Designing a minibinder against an IS110 family transposase

The target is an IS110 family transposase, or possibly one domain of it.

Target sequence: MTVYIGIDIARRKFDAAELCDGAYRCKTFENTPAGFTALYNWLKADSIPDIHVCLKATGNYGTALATFLYEKNLKVSVVNPARIKGFAASELTRTKTDKADSRLIARFCKAAQPDPWRPVPAPSENFRL

Starting binder sequence: QNYSIEELIDMLEQIREYLEEFKKAIRKAKRNGEDSSVLEAIYRYLKREKIQYRYELRQLLNQ

In silico complex, binder last:
Amino acid sequence: MTVYIGIDIARRKFDAAELCDGAYRCKTFENTPAGFTALYNWLKADSIPDIHVCLKATGNYGTALATFLYEKNLKVSVVNPARIKGFAASELTRTKTDKADSRLIARFCKAAQPDPWRPVPAPSENFRL
Amino acid sequence: QNYSIEELIDMLEQIREYLEEFKKAIRKAKRNGEDSSVLEAIYRYLKREKIQYRYELRQLLNQ
Repeated sequence: MTVYIGIDIARRKFDAAELCDGAYRCKTFENTPAGFTALYNWLKADSIPDIHVCLKATGNYGTALATFLYEKNLKVSVVNPARIKGFAASELTRTKTDKADSRLIARFCKAAQPDPWRPVPAPSENFRL
Repeated sequence: QNYSIEELIDMLEQIREYLEEFKKAIRKAKRNGEDSSVLEAIYRYLKREKIQYRYELRQLLNQ
């Protein structure tokens, strides 16, 4: 069983929605190291082994969180907001009444199965050249 | 990736704030005897991004 997490990230806070077997649970966290730890603990509380986290890339606000999740060995994808908007337009039911963008992102994660994200390689590799 | 001057300034400002928060978190973790290795990895990544974005901004401003 895979749990899909949609994260809508802003400068100071982020909203997370966990989609599991058609049901959501949602929580808001601070966009800080303490908030990252709180998110990780919240995700691990259910003891579900397969987690796929998707972040909407609004500016560069999500880079630190994405790196944190990667370093915790979680499957993380960083997705262009245009893809999320296009997905929302293509959904023919309930999207206009759903106020939580994080839920939309979680549905996108499940439906589109976006490729995993990785941090850019360390600059020491460029030193040899 | 071609970022605008405004985008680079925003990204550098966010990186500055992150670096302060992660430095505090690393110090707290070490003081408490906790593992700080993940936080340090993020801190190093952010410092690399800062250097890269400063370089890109300088190139655009010198055009």

All structures and binding outcomes here are computed, not measured.

The first trial mutates the binder from A to F at position 25. When this is modeled, the complex is about as stable as with the reference, meaning the best design so far. Both side chains reach from the first helix to the target's P33, and nearby contacts shift without net benefit. The starting design remains the reference.

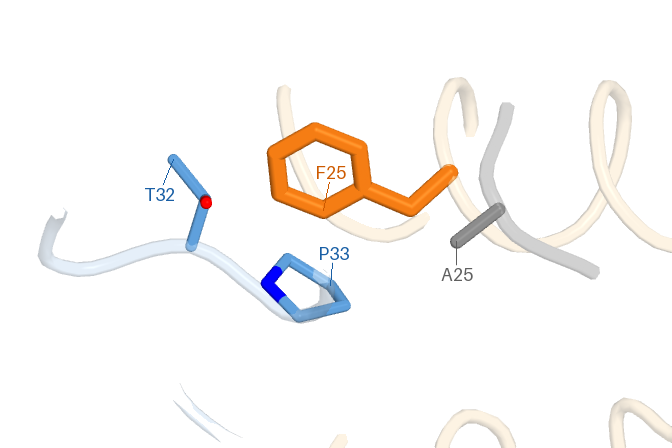
A to F at position 25, with the old side chain in gray, the new one in orange, and target residues T32 and P33 in blue. The close-ups each come from a single predicted structure, whose polar contacts are dashed; a bond that most other predictions lack is treated as absent in the text.

Next comes E to R at position 21. Predicted affinity declines from the reference, and the mutation is dropped. The glutamate rests against the target's P33, but the arginine variant cannot be placed reliably. Repulsion from the target's nearby R12 is one possible reason.

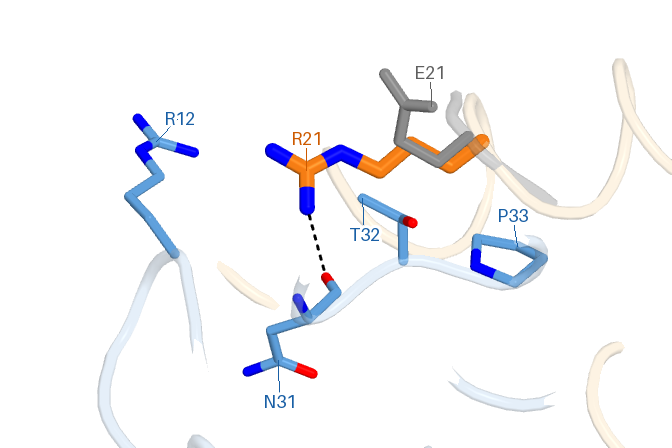
E to R at position 21, near target residues R12, N31, T32 and P33.

Trial 3 pairs Y to W at position 45 with E to T at position 49, both in the second helix. This variant is predicted to bind about as well, so the reference stands. Tryptophan keeps the tyrosine's contacts with target T63 and P119 and adds V120, while position 49 only grazes the target either way. The binder's A41 loses target E71, perhaps offsetting the added packing.

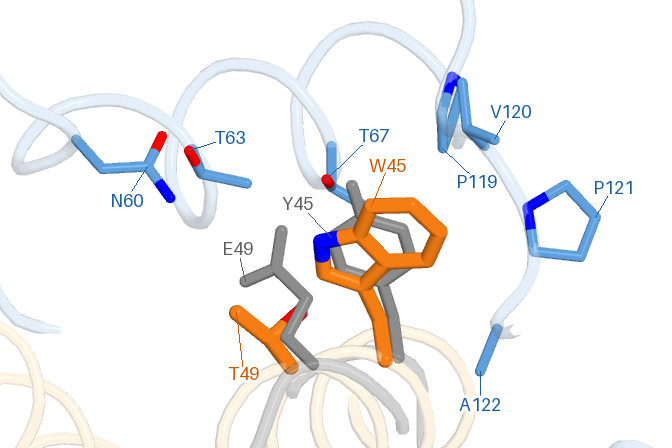
Y to W at position 45 and E to T at position 49, with target residues including N60, T63, P119 and V120.

Trial 4 combines Y to Q at position 18 with Y to F at position 45. The pair probably makes no difference to predicted binding and is not kept. Glutamine gives up the tyrosine's hydrogen bonds to target N31 and the Y61 backbone, suggesting that they are worth little overall. Phenylalanine still lies against target T63 and P119.

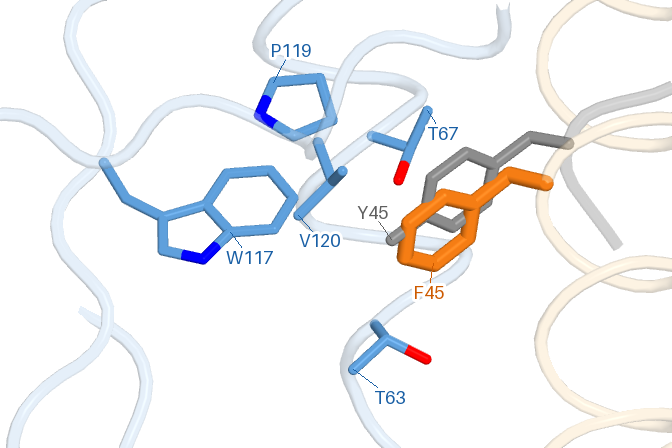
Y to F at position 45, with target residues including T63, T67 and P119.

Trial 5 introduces Q to F at position 14 and R to Y at position 48. In this variant the modeled interaction is strengthened, and it becomes the reference. Where glutamine packed only against target Y61, phenylalanine also covers R11 and N60, plausibly because a flat ring sits well against such side chains. Position 48 moves from target A122 to P123, and the binder's M11 backbone and E49 gain hydrogen bonds to target N60 and T63, respectively. This trial cannot divide the credit between the mutations.

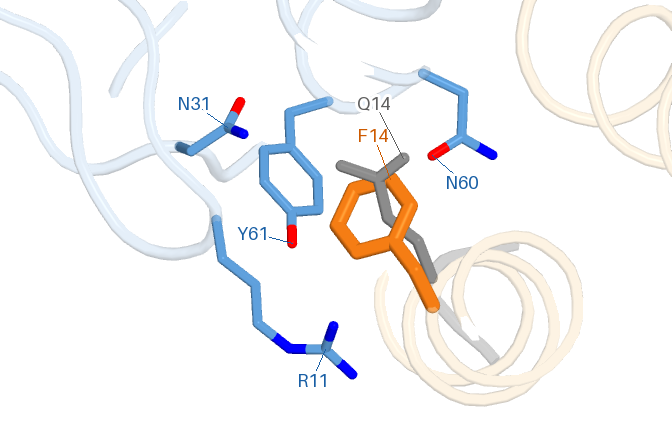
Q to F at position 14, among target residues R11, N31, N60 and Y61.

Trial 6 tests E to N at position 21 with L to E at position 39. Should these be adopted, the target is expected to be held more weakly, so both are discarded. Asparagine maintains the contact with target P33, but glutamate loses the leucine's hold on that same proline. A charged group is probably a poor partner for its nonpolar ring.

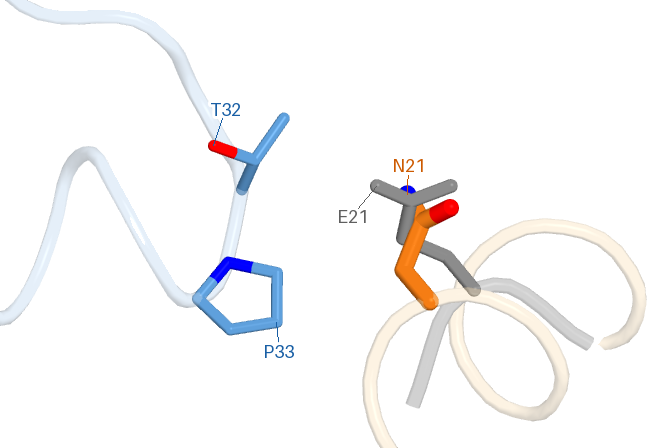
E to N at position 21, beside target residues T32 and P33.

Trial 7 is E to Y at position 49. When it is modeled, the stability of the complex is essentially unaffected, and glutamate stays. Tyrosine touches target T63 but lacks the glutamate's hydrogen bond to it. Around target N60, the binder gains a hydrogen bond from Y53 while losing the M11 backbone bond and the F14 contact, which looks like an even trade.

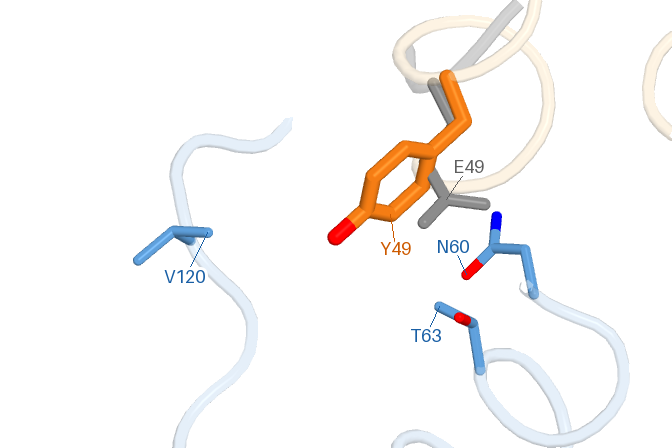
E to Y at position 49, near target residues N60, T63 and V120.

Trial 8 makes the mutation F to E at position 14. Predicted affinity falls far below the reference, which keeps its phenylalanine. The model finds no dependable placement for the variant. Glutamate might seem a natural partner for target R11, but charge apparently cannot replace a ring lying across R11, N60 and Y61.

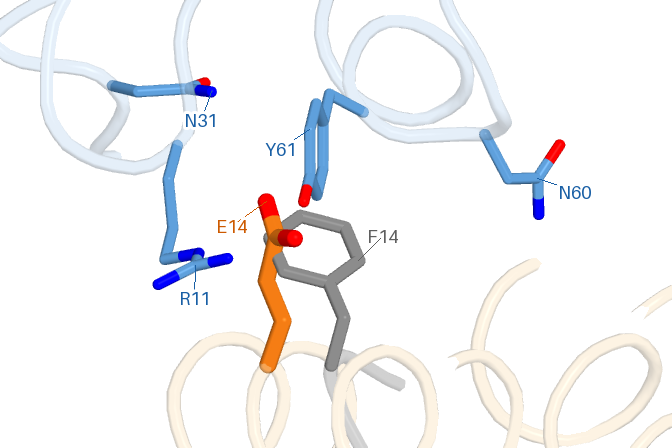
F to E at position 14, among target residues R11, N31, N60 and Y61.

Trial 9 changes Y to M at position 18. For this variant the interface is predicted to bind far better, making it the new reference. Methionine retains the packing against target N31 and A64 and sheds the tyrosine's hydrogen bonds to N31. A flexible, nonpolar chain may fit here more comfortably than a rigid ring, without the cost of burying a polar group. That would also fit the lack of gain with polar glutamine in trial 4.

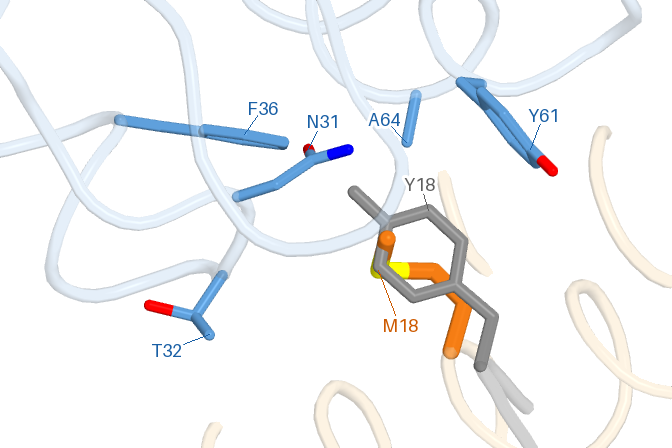
Y to M at position 18, with target residues including N31, F36, Y61 and A64.

Trial 10 brings F to Y at position 14 and E to Q at position 21. The computed strength of the interaction is preserved, and neither is carried forward. Tyrosine keeps the ring's packing and adds hydrogen bonds to target N31 and the Y61 backbone, while glutamine touches target T32 as well as P33. However, the binder's M18 loses target N31 and A64. New hydrogen bonds need not pay off, since they often replace bonds to water.

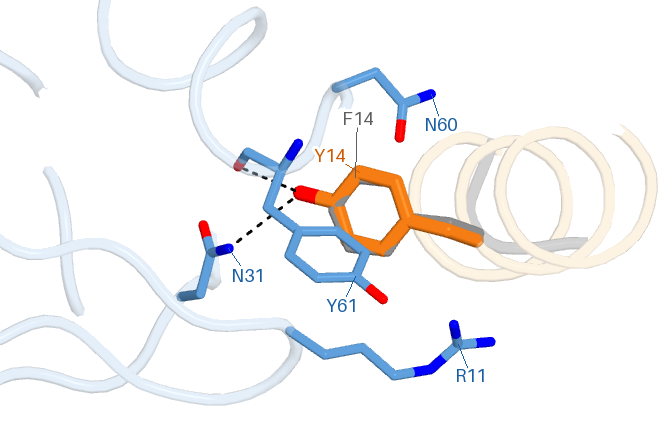
F to Y at position 14, among target residues R11, N31, N60 and Y61.

Trial 11 couples F to D at position 14 with A to W at position 25. With these adopted, the target would be held far more weakly in the model, so the reference stands. Aspartate keeps target Y61 but loses R11 and N60, and the binder's D10 loses its bonds to target R11 and Y61. Tryptophan adds target T32 to the P33 contact. Trial 8 makes the missing ring the likelier cause, though tryptophan may contribute.

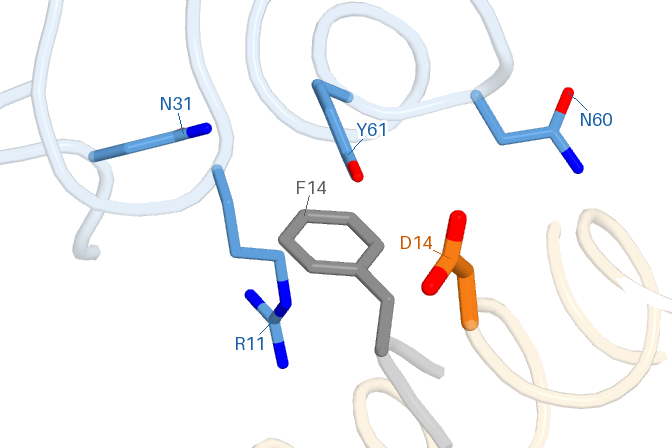
F to D at position 14, among target residues R11, N31, N60 and Y61.

Trial 12 revisits E to N at position 21, now with R to V at position 44. The modeled complex is about as stable as before, and the pair is set aside. Position 21 still meets target P33, and neither residue at 44 makes a lasting contact. Asparagine being tolerated here points toward position 39 as the trouble in trial 6.

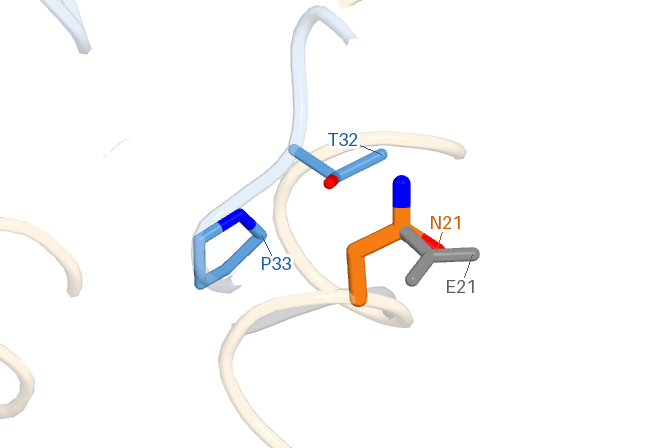
E to N at position 21, beside target residues T32 and P33.

Trial 13 tries F to W at position 14 and Y to I at position 48. Predicted affinity drops below the reference, and neither is kept. Tryptophan covers the same target residues as phenylalanine and bonds to the R11 backbone, while isoleucine touches target P123 as well as A122. Yet the binder's M11 loses its hydrogen bond to target N60, and its M18 loses target A64. The larger ring may be displacing its neighbors, although the mutations are not tested apart.

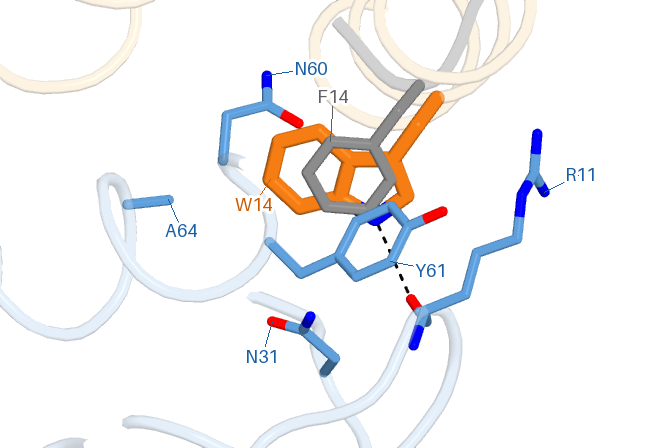
F to W at position 14, with target residues including R11, N60, Y61 and A64.

Trial 14 joins D to F at position 10 with E to S at position 49. This variant is predicted to bind worse and is dropped. Aspartate forms a salt bridge with target R11 and a hydrogen bond with Y61, whereas phenylalanine merely brushes R11. Serine seems too short to reach target T63 as glutamate does. Either loss could matter.

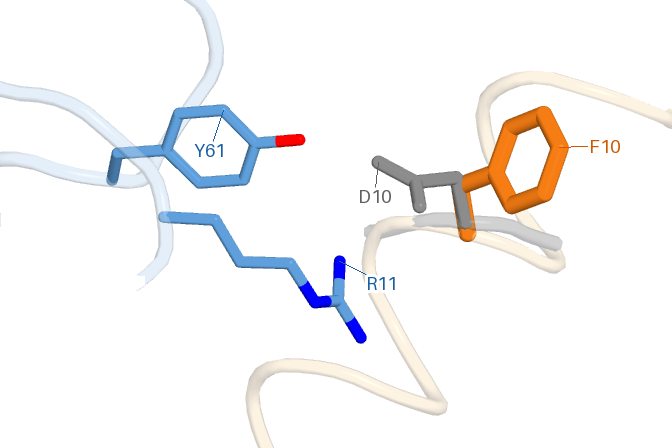
D to F at position 10, beside target residues R11 and Y61.

Trial 15 makes F to Q at position 14 and Y to F at position 45. Together they are expected to impair binding greatly, so the reference is unchanged. Glutamine touches target R11 and Y61 but not N60, which also loses its bond to the binder's M11 backbone. The ring at 45 keeps target P119 and trades T67 for T63 and V120. Since that mutation was tolerated in trial 4, suspicion falls on position 14.

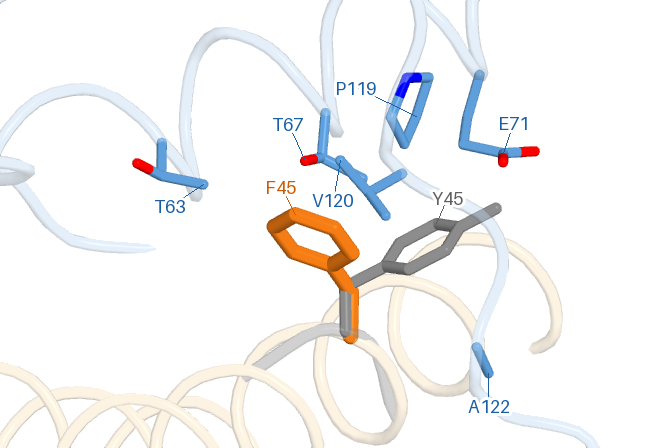
Y to F at position 45, with target residues including T63, T67, P119 and V120.

Trial 16 combines E to A at position 21 and L to M at position 39. In this variant the predicted interaction is strengthened, and both enter the reference. The contacts do not explain why. Position 21 still rests on target P33 and position 39 still skims it. Elsewhere, the binder's Y48 gains target P123, while its M18 and F22 lose some packing.

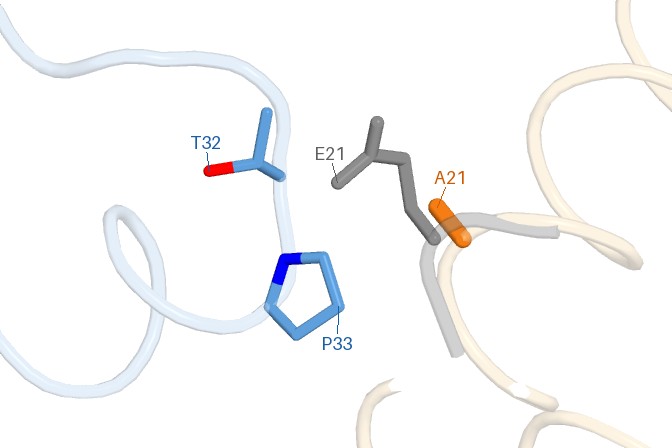
E to A at position 21, beside target residues T32 and P33.

Trial 17 pairs I to V at position 42 with Y to L at position 53. With these in place, the target is expected to be held more tightly, and the variant becomes the reference. Valine covers target A64, T67 and F68 just as isoleucine did, while leucine largely withdraws from target N60. The binder's M18 regains target N31 and A64, and its V38 reaches target K72. Smaller side chains may let the helices settle closer, though neither mutation can be credited alone.

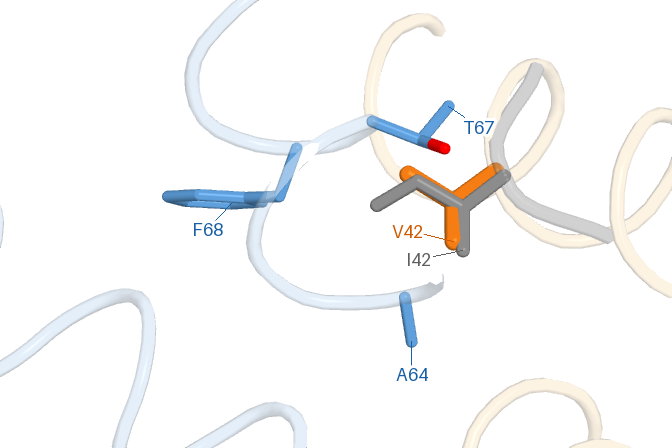
I to V at position 42, with target residues A64, T67 and F68.

Trial 18 is L to I at position 46. Modeling it leaves the complex about equally stable, so leucine stays. Both isomers offer nonpolar surface to target A64, and isoleucine's added contact with T63 brings no evident benefit.

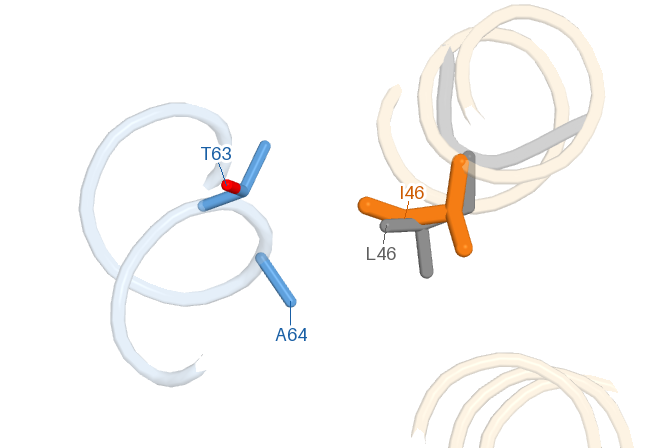
L to I at position 46, beside target residues T63 and A64.

Trial 19 is E to I at position 17. Predicted affinity shows no real departure from the reference, and glutamate is retained. Its salt bridge with target R11 gives way to a glancing contact, perhaps at little cost because the binder's D10 and F14 already engage that arginine.

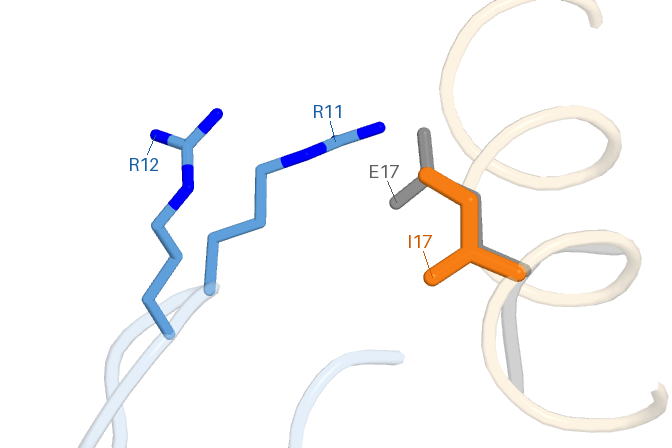
E to I at position 17, near target residues R11 and R12.

The best design overall comes from trial 17 and is predicted to bind far better than the start, with a confidently modeled interface. Its new residues are F14, M18, A21, M39, V42, Y48 and L53.

Final binder sequence: QNYSIEELIDMLEFIREMLEAFKKAIRKAKRNGEDSSVMEAVYRYLKYEKIQLRYELRQLLNQ

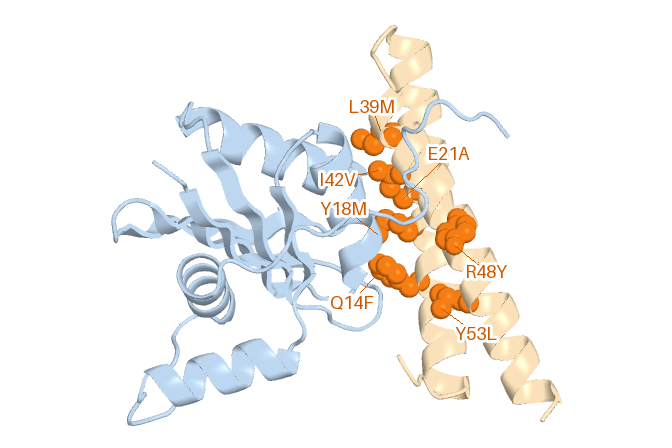
The whole final complex, with the target in pale blue, the binder in pale orange, and side chains that differ from the start as orange spheres.

On the binder's first helix, the predictions most clearly favor an aromatic ring at position 14, across target R11, N60 and Y61, and methionine at 18, against target N31 and A64. Phenylalanine or tyrosine suits 14, while tryptophan is doubtful. Aspartate at 10 appears useful for pairing with target R11. Around target P33, the favored design places nonpolar residues at binder positions 21, 22, 25 and 39.

On the second helix, the predictions favor compact nonpolar side chains at 38, 42 and 46, facing the target helix that carries A64 and F68. Position 45 lies against target P119 with each aromatic ring tried, and glutamate at 49 bonds to target T63, although tyrosine does about as well. The predictions argue against an acid or glutamine at 14, arginine at 21 and probably an acid at 39. Overall, they favor well-fitted nonpolar packing over extra bulk or extra hydrogen bonds.